# Designing a minibinder against a Halorubellus DUF7552 domain

The binder covers a patch of the target built from two helices and the loops around them, where tyrosines and aliphatic side chains lie among several arginines. The target is a DUF7552 domain-containing protein from Halorubellus, and the sequence used may be just one domain of it. Nothing here comes from experiment: the structures are models, and every verdict on binding is calculated from them.

Target sequence: MAATANSSPGSPSLCSLRRRVEALAAPDGAFVVATVDTGIRPVPAAGLRFDSPGAAREAAALTEAYRRALRRYDSRLPRYDVVARRDSCSRR

Starting binder, 67 residues: SVTIKELKRKAERLKKRAPNNPTYKRAASMVKRLERLIKSGEISSEDAQDLMEVLDRRMQTLANELA

In the starting model, the binder's helix 2 lies against target Y73, D74 and R76. Its helix 3 runs from target S13, L14, C15 and R18 past Y66 and L70 toward V43 and P78. A script picks each mutation and applies it to the best design so far.

## Where the binder meets target L14, C15 and Y73

The first mutant is D47M. Binder D47, early in helix 3, rests against target S13 and L14 and hydrogen bonds to the backbone of L14 and C15. The mutant underperforms the starting design by a wide margin in silico, and no reliable bound structure emerges. Target L14 and C15 begin a helix, where exposed backbone NH groups welcome a carboxylate, so methionine probably leaves them without a partner.

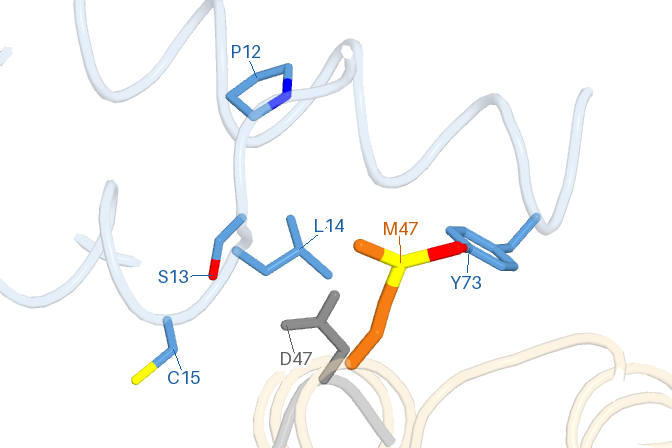
D47M beside target S13, L14, C15 and Y73, with the old side chain in gray, the new one in orange and target residues in blue. Dashes in these pictures mark polar contacts in a single prediction; the text counts only contacts that most of the models share.

D47V replaces the same backbone-binding aspartate with a small, branched hydrophobe. This is expected to reduce affinity sharply, and the binder's placement becomes uncertain. Valine is close to aspartate in size but cannot hydrogen bond through its side chain, which suggests that size alone is not enough.

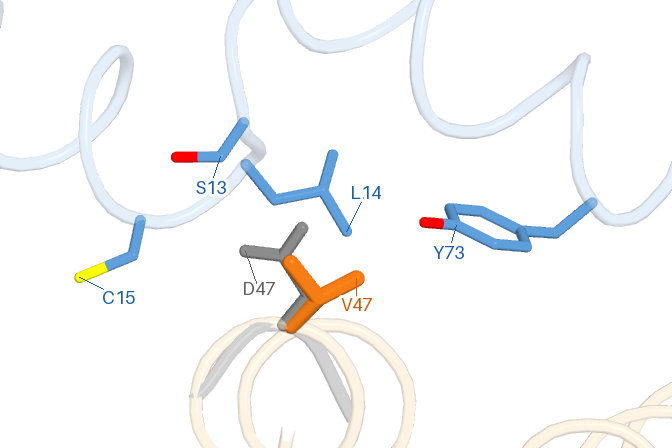
D47V laid onto the earlier design's pose, near target S13, L14, C15 and Y73.

D47S offers the target's L14 and C15 backbone a hydroxyl in place of the carboxylate. It underperforms badly in silico, again without a dependable docking arrangement. Serine can hydrogen bond, but it is shorter and neutral, so the site seems to need aspartate's reach, its charge or both.

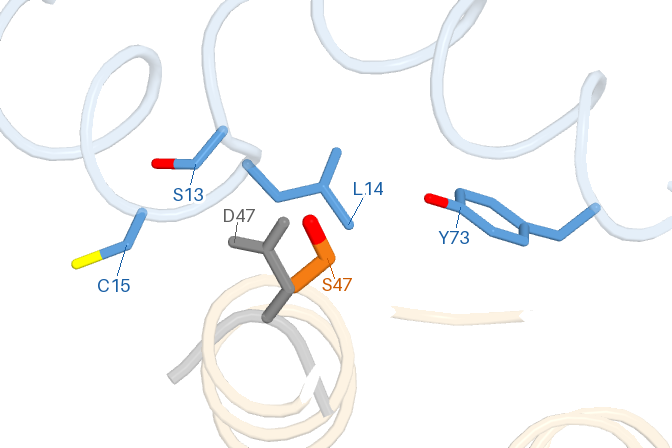
D47S with target S13, L14, C15 and Y73.

R33S changes helix 2. Binder R33 hydrogen bonds to the backbone of target Y73 and lies against D74, although it also sits near the like charge of target R76. A large drop in affinity is predicted, and the model cannot settle on a binding mode. Serine is probably too short to reach Y73 and D74, a loss that would outweigh any relief from repulsion. The starting design remains the best design so far.

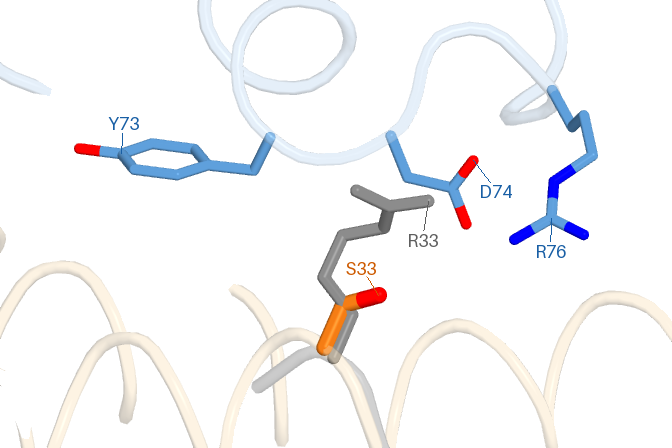
R33S laid onto the earlier design's pose, facing target Y73, D74 and R76.

## Along the binder's helix 3

T61L sits toward the far end of helix 3, where the threonine has no consistent contact with the target. The mutant outperforms the starting design in silico and becomes the best design so far. L61 just grazes target I40. Elsewhere, binder D47 gains a hydrogen bond to target Y73, and binder M30 trades its contact with Y73 for one with L77. Leucine reaches farther than threonine and favors helices more, and either property could help the binder settle.

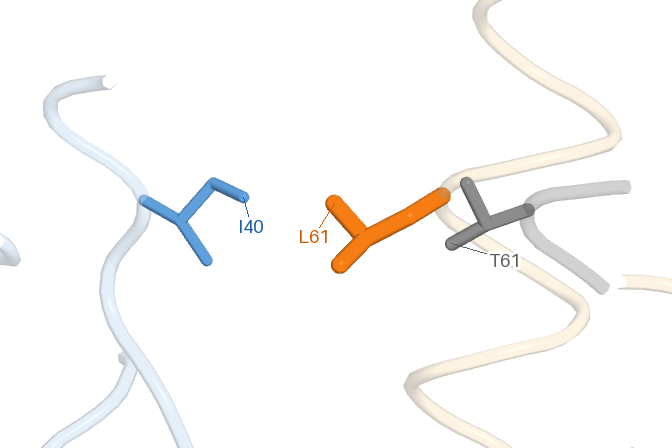
T61L next to target I40.

D47M is now tried with L61 present, so the aspartate being replaced bonds to target Y73 as well as to the L14 and C15 backbone. Once more the mutation is expected to reduce affinity greatly, and it yields no trustworthy complex. The gain at the other end of the helix apparently cannot make up for losing these hydrogen bonds.

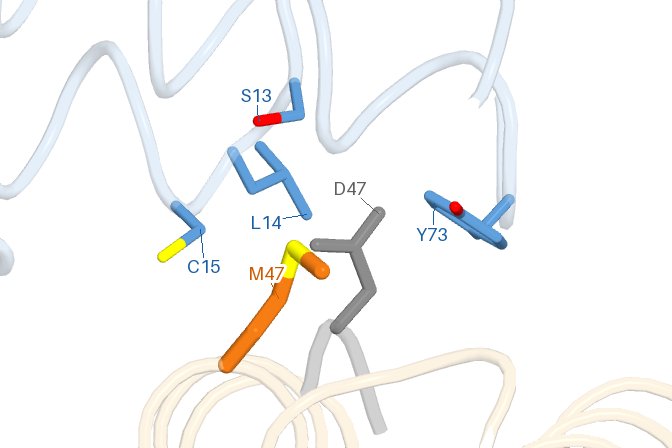
D47M in the L61 design, with target S13, L14, C15 and Y73.

L61A trims the leucine that brushes target I40. It underperforms the best design so far in silico, and A61 makes no lasting contact with the target. Alanine is an excellent helix former, so leucine's advantage likely owes something to its longer hydrophobic side chain. L61 stays.

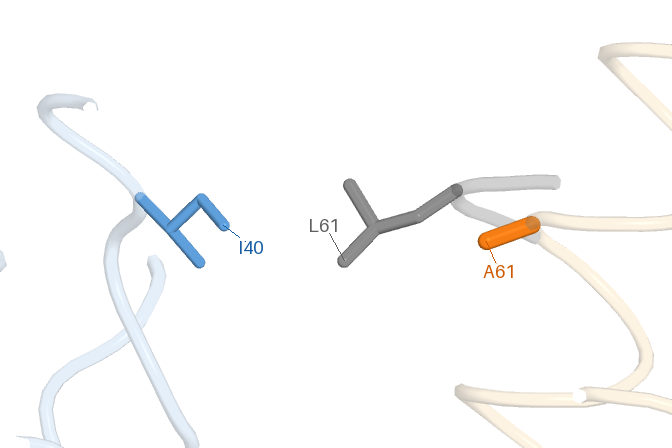
L61A next to target I40.

D50T alters the aspartate one turn along from binder D47. D50 forms a salt bridge with target R18, hydrogen bonds to Y66, and nestles against both of them and L14. Predicted affinity falls steeply, with no credible bound arrangement. Threonine cannot supply the negative charge that pairs with R18, and its branched shape may also suit the helix poorly.

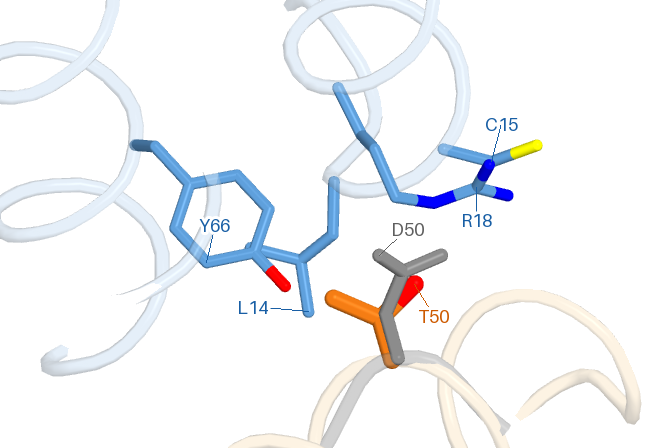
D50T laid onto the earlier design's pose, among target L14, C15, R18 and Y66.

D47F puts an aromatic ring where the aspartate bonds to target Y73 and the L14 and C15 backbone. In silico it underperforms heavily, and the binder finds no well-defined position. A ring might in principle stack with Y73, but like methionine, valine and serine, it presumably cannot stand in for the carboxylate.

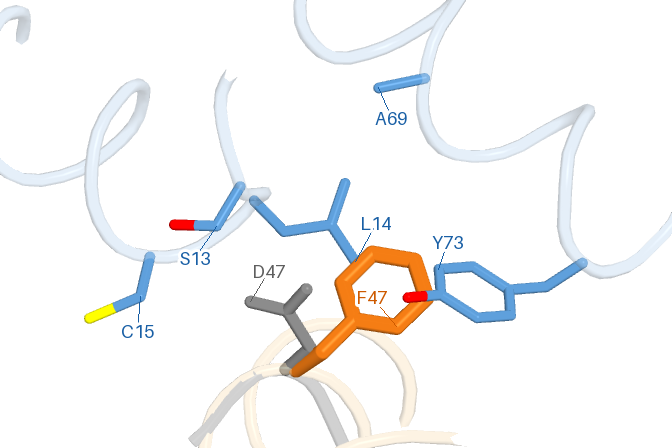
D47F laid onto the earlier design's pose, near target L14, C15, A69 and Y73.

## The binder's loops and the surface around target L70

I43F lies in the binder loop leading into helix 3, where the isoleucine leans on target Y73. The mutation is expected to reduce affinity substantially, and the modelled complex is unreliable. Binder L37 and L51 also gather around that tyrosine, so there may be no room for a rigid ring. The L61 design is still the one to beat.

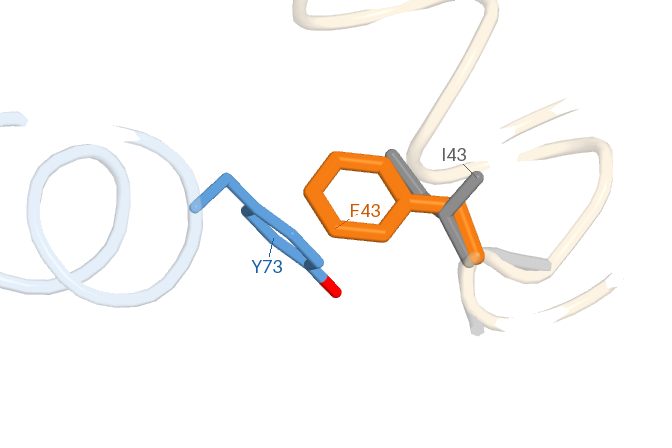
I43F laid onto the earlier design's pose, beside target Y73.

V54M lengthens a residue in the middle of helix 3 that fits against target V43, Y66 and L70. The mutant underperforms by a long way in silico, and the binder shifts on the target. M54 keeps V43 and Y66 but leaves L70, touching target R18 and P44 instead. Some contacts form elsewhere, such as binder L51 with target L70, but binder S29 loses its hydrogen bond to target R76, and binder D47 loses its bond to the C15 backbone. The longer side chain probably fits only by moving the binder.

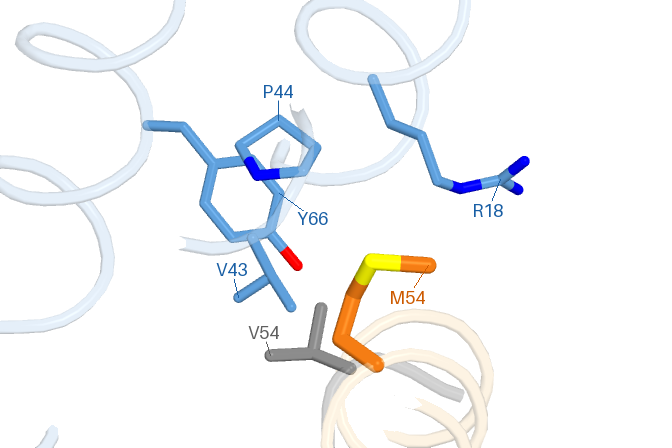
V54M with the old binder laid onto the new pose, showing target R18, V43, P44 and Y66.

N20G changes a binder loop residue that has no regular contact with the target. It is expected to enhance affinity, and this mutant, carrying L61 and G20, becomes the best design so far. The glycine stays clear of the target too, so contacts do not explain the gain. Glycine tolerates unusual backbone angles and might ease the loop, but that is a guess.

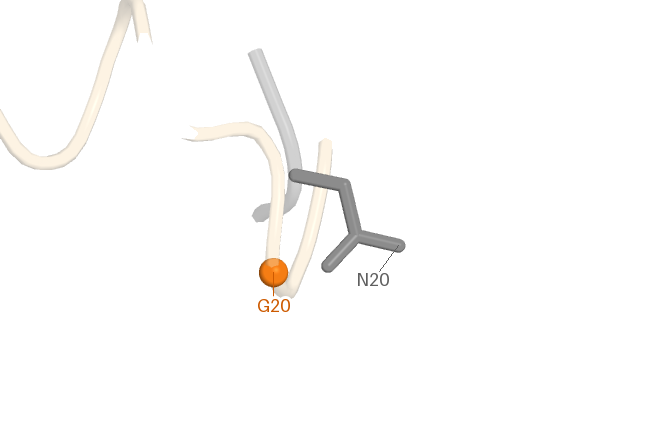
N20G with the old binder laid onto the new pose, and no target residue close enough to draw.

V54I adds one carbon to the valine seated against target V43, Y66 and L70. The result strongly underperforms the best design so far in silico, and no convincing complex is found. Together with the methionine result, this points to a snug site with little room for extra bulk.

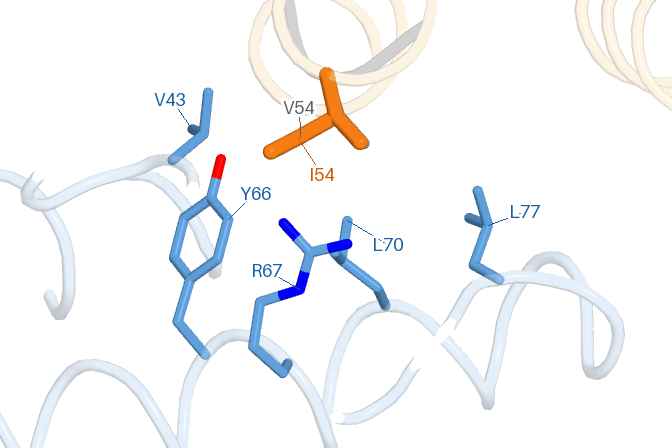
V54I laid onto the earlier design's pose, surrounded by target V43, Y66, R67, L70 and L77.

## The target's loops and the patch between them

M30W is on helix 2, where the methionine lies against target R76 and L77. The swap is predicted to reduce affinity. W30 makes only glancing contact with target D74 and R76 and no longer touches L77. A flexible methionine can probably follow this loop's surface in a way that a broad, stiff indole cannot, and M30 is retained.

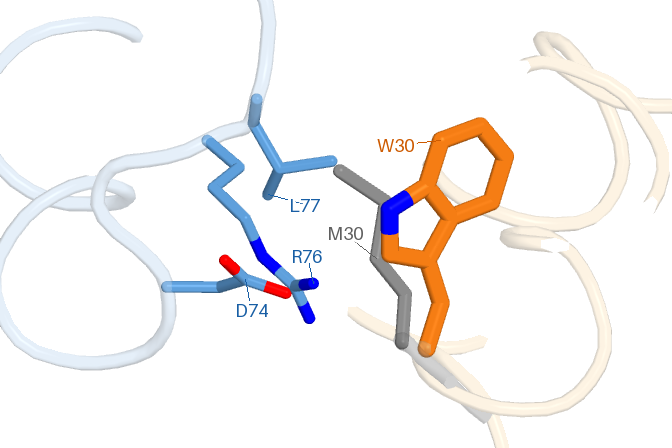
M30W with target D74, R76 and L77.

R57Q changes a helix 3 arginine that hydrogen bonds to the backbone of target R41 and touches V43. This mutant outperforms in silico and takes over as the best design so far. Q57 hydrogen bonds to the backbone of both R41 and V43 and sits against P42 and V43, while binder L61 now makes firmer contact with target I40. An amide can both donate and accept hydrogen bonds, which likely suits this exposed backbone. Removing a positive charge near target R41 and R67 may help as well.

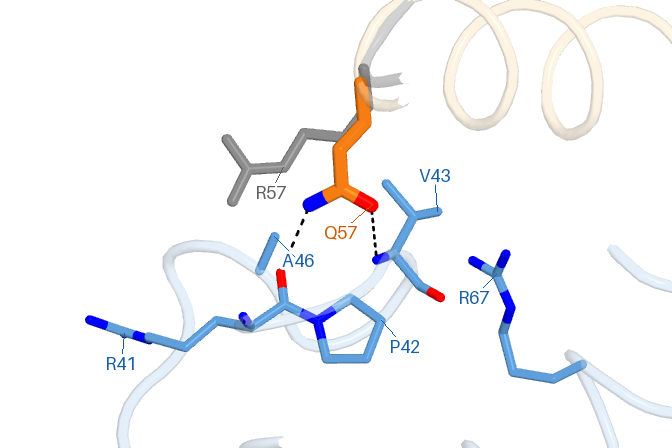
R57Q beside target R41, P42, V43, A46 and R67.

V54D brings a charge to the position where valine meets target V43, Y66 and L70. It is expected to reduce affinity, and V54 is kept. D54 still touches V43 and L70 and forms a salt bridge with target R67, but it loses Y66. On helix 2, binder S29 loses its hydrogen bond to target R76, and binder M30 moves from R76 and L77 to Y73 and D74. Aspartate is near valine's size, yet the salt bridge seems not to repay the cost of placing a charge against hydrophobic residues.

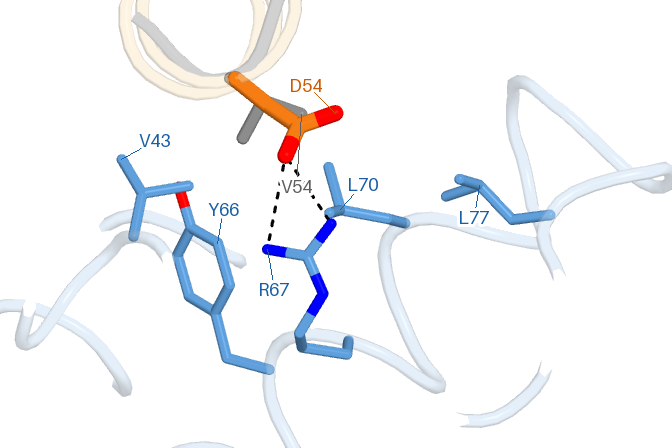
V54D among target V43, Y66, R67, L70 and L77.

## What this target wants from a binder

The best design overall carries N20G, R57Q and T61L. It far outperforms the starting design in silico, and its interface is predicted with confidence.

Final binder: SVTIKELKRKAERLKKRAPGNPTYKRAASMVKRLERLIKSGEISSEDAQDLMEVLDQRMQLLANELA

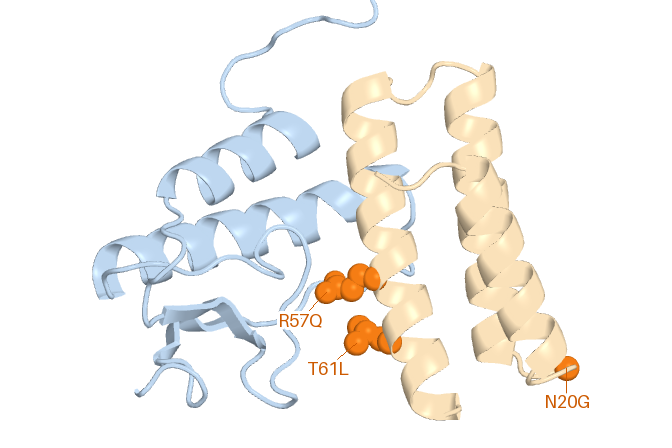
The whole final complex, with the target in pale blue, the binder in pale orange and the side chains that differ from the start as orange spheres.

The predictions favor two aspartates early in the binder's helix 3. D47 engages the target's L14 and C15 backbone and Y73, while D50 pairs with target R18 and Y66. Every neutral replacement tried at these positions is predicted to be very costly.

Farther along the helix, they favor a compact valine at binder position 54 against target V43, Y66 and L70. Glutamine at 57 suits the backbone of target R41 and V43, and leucine at 61 reaches target I40. Around target Y73 to L77, they favor keeping binder I43, the flexible M30 and the long R33, which in the final model lies against target D74. Glycine at binder position 20 also helps, for reasons the interface does not reveal.

The predictions argue against extra bulk at binder positions 30, 43 and 54, a negative charge at 54, and cutting 33 or 61 down to a small residue. The modelled gains at the interface come from its edge along the target's I40 to V43 loop, with the central contacts left in place.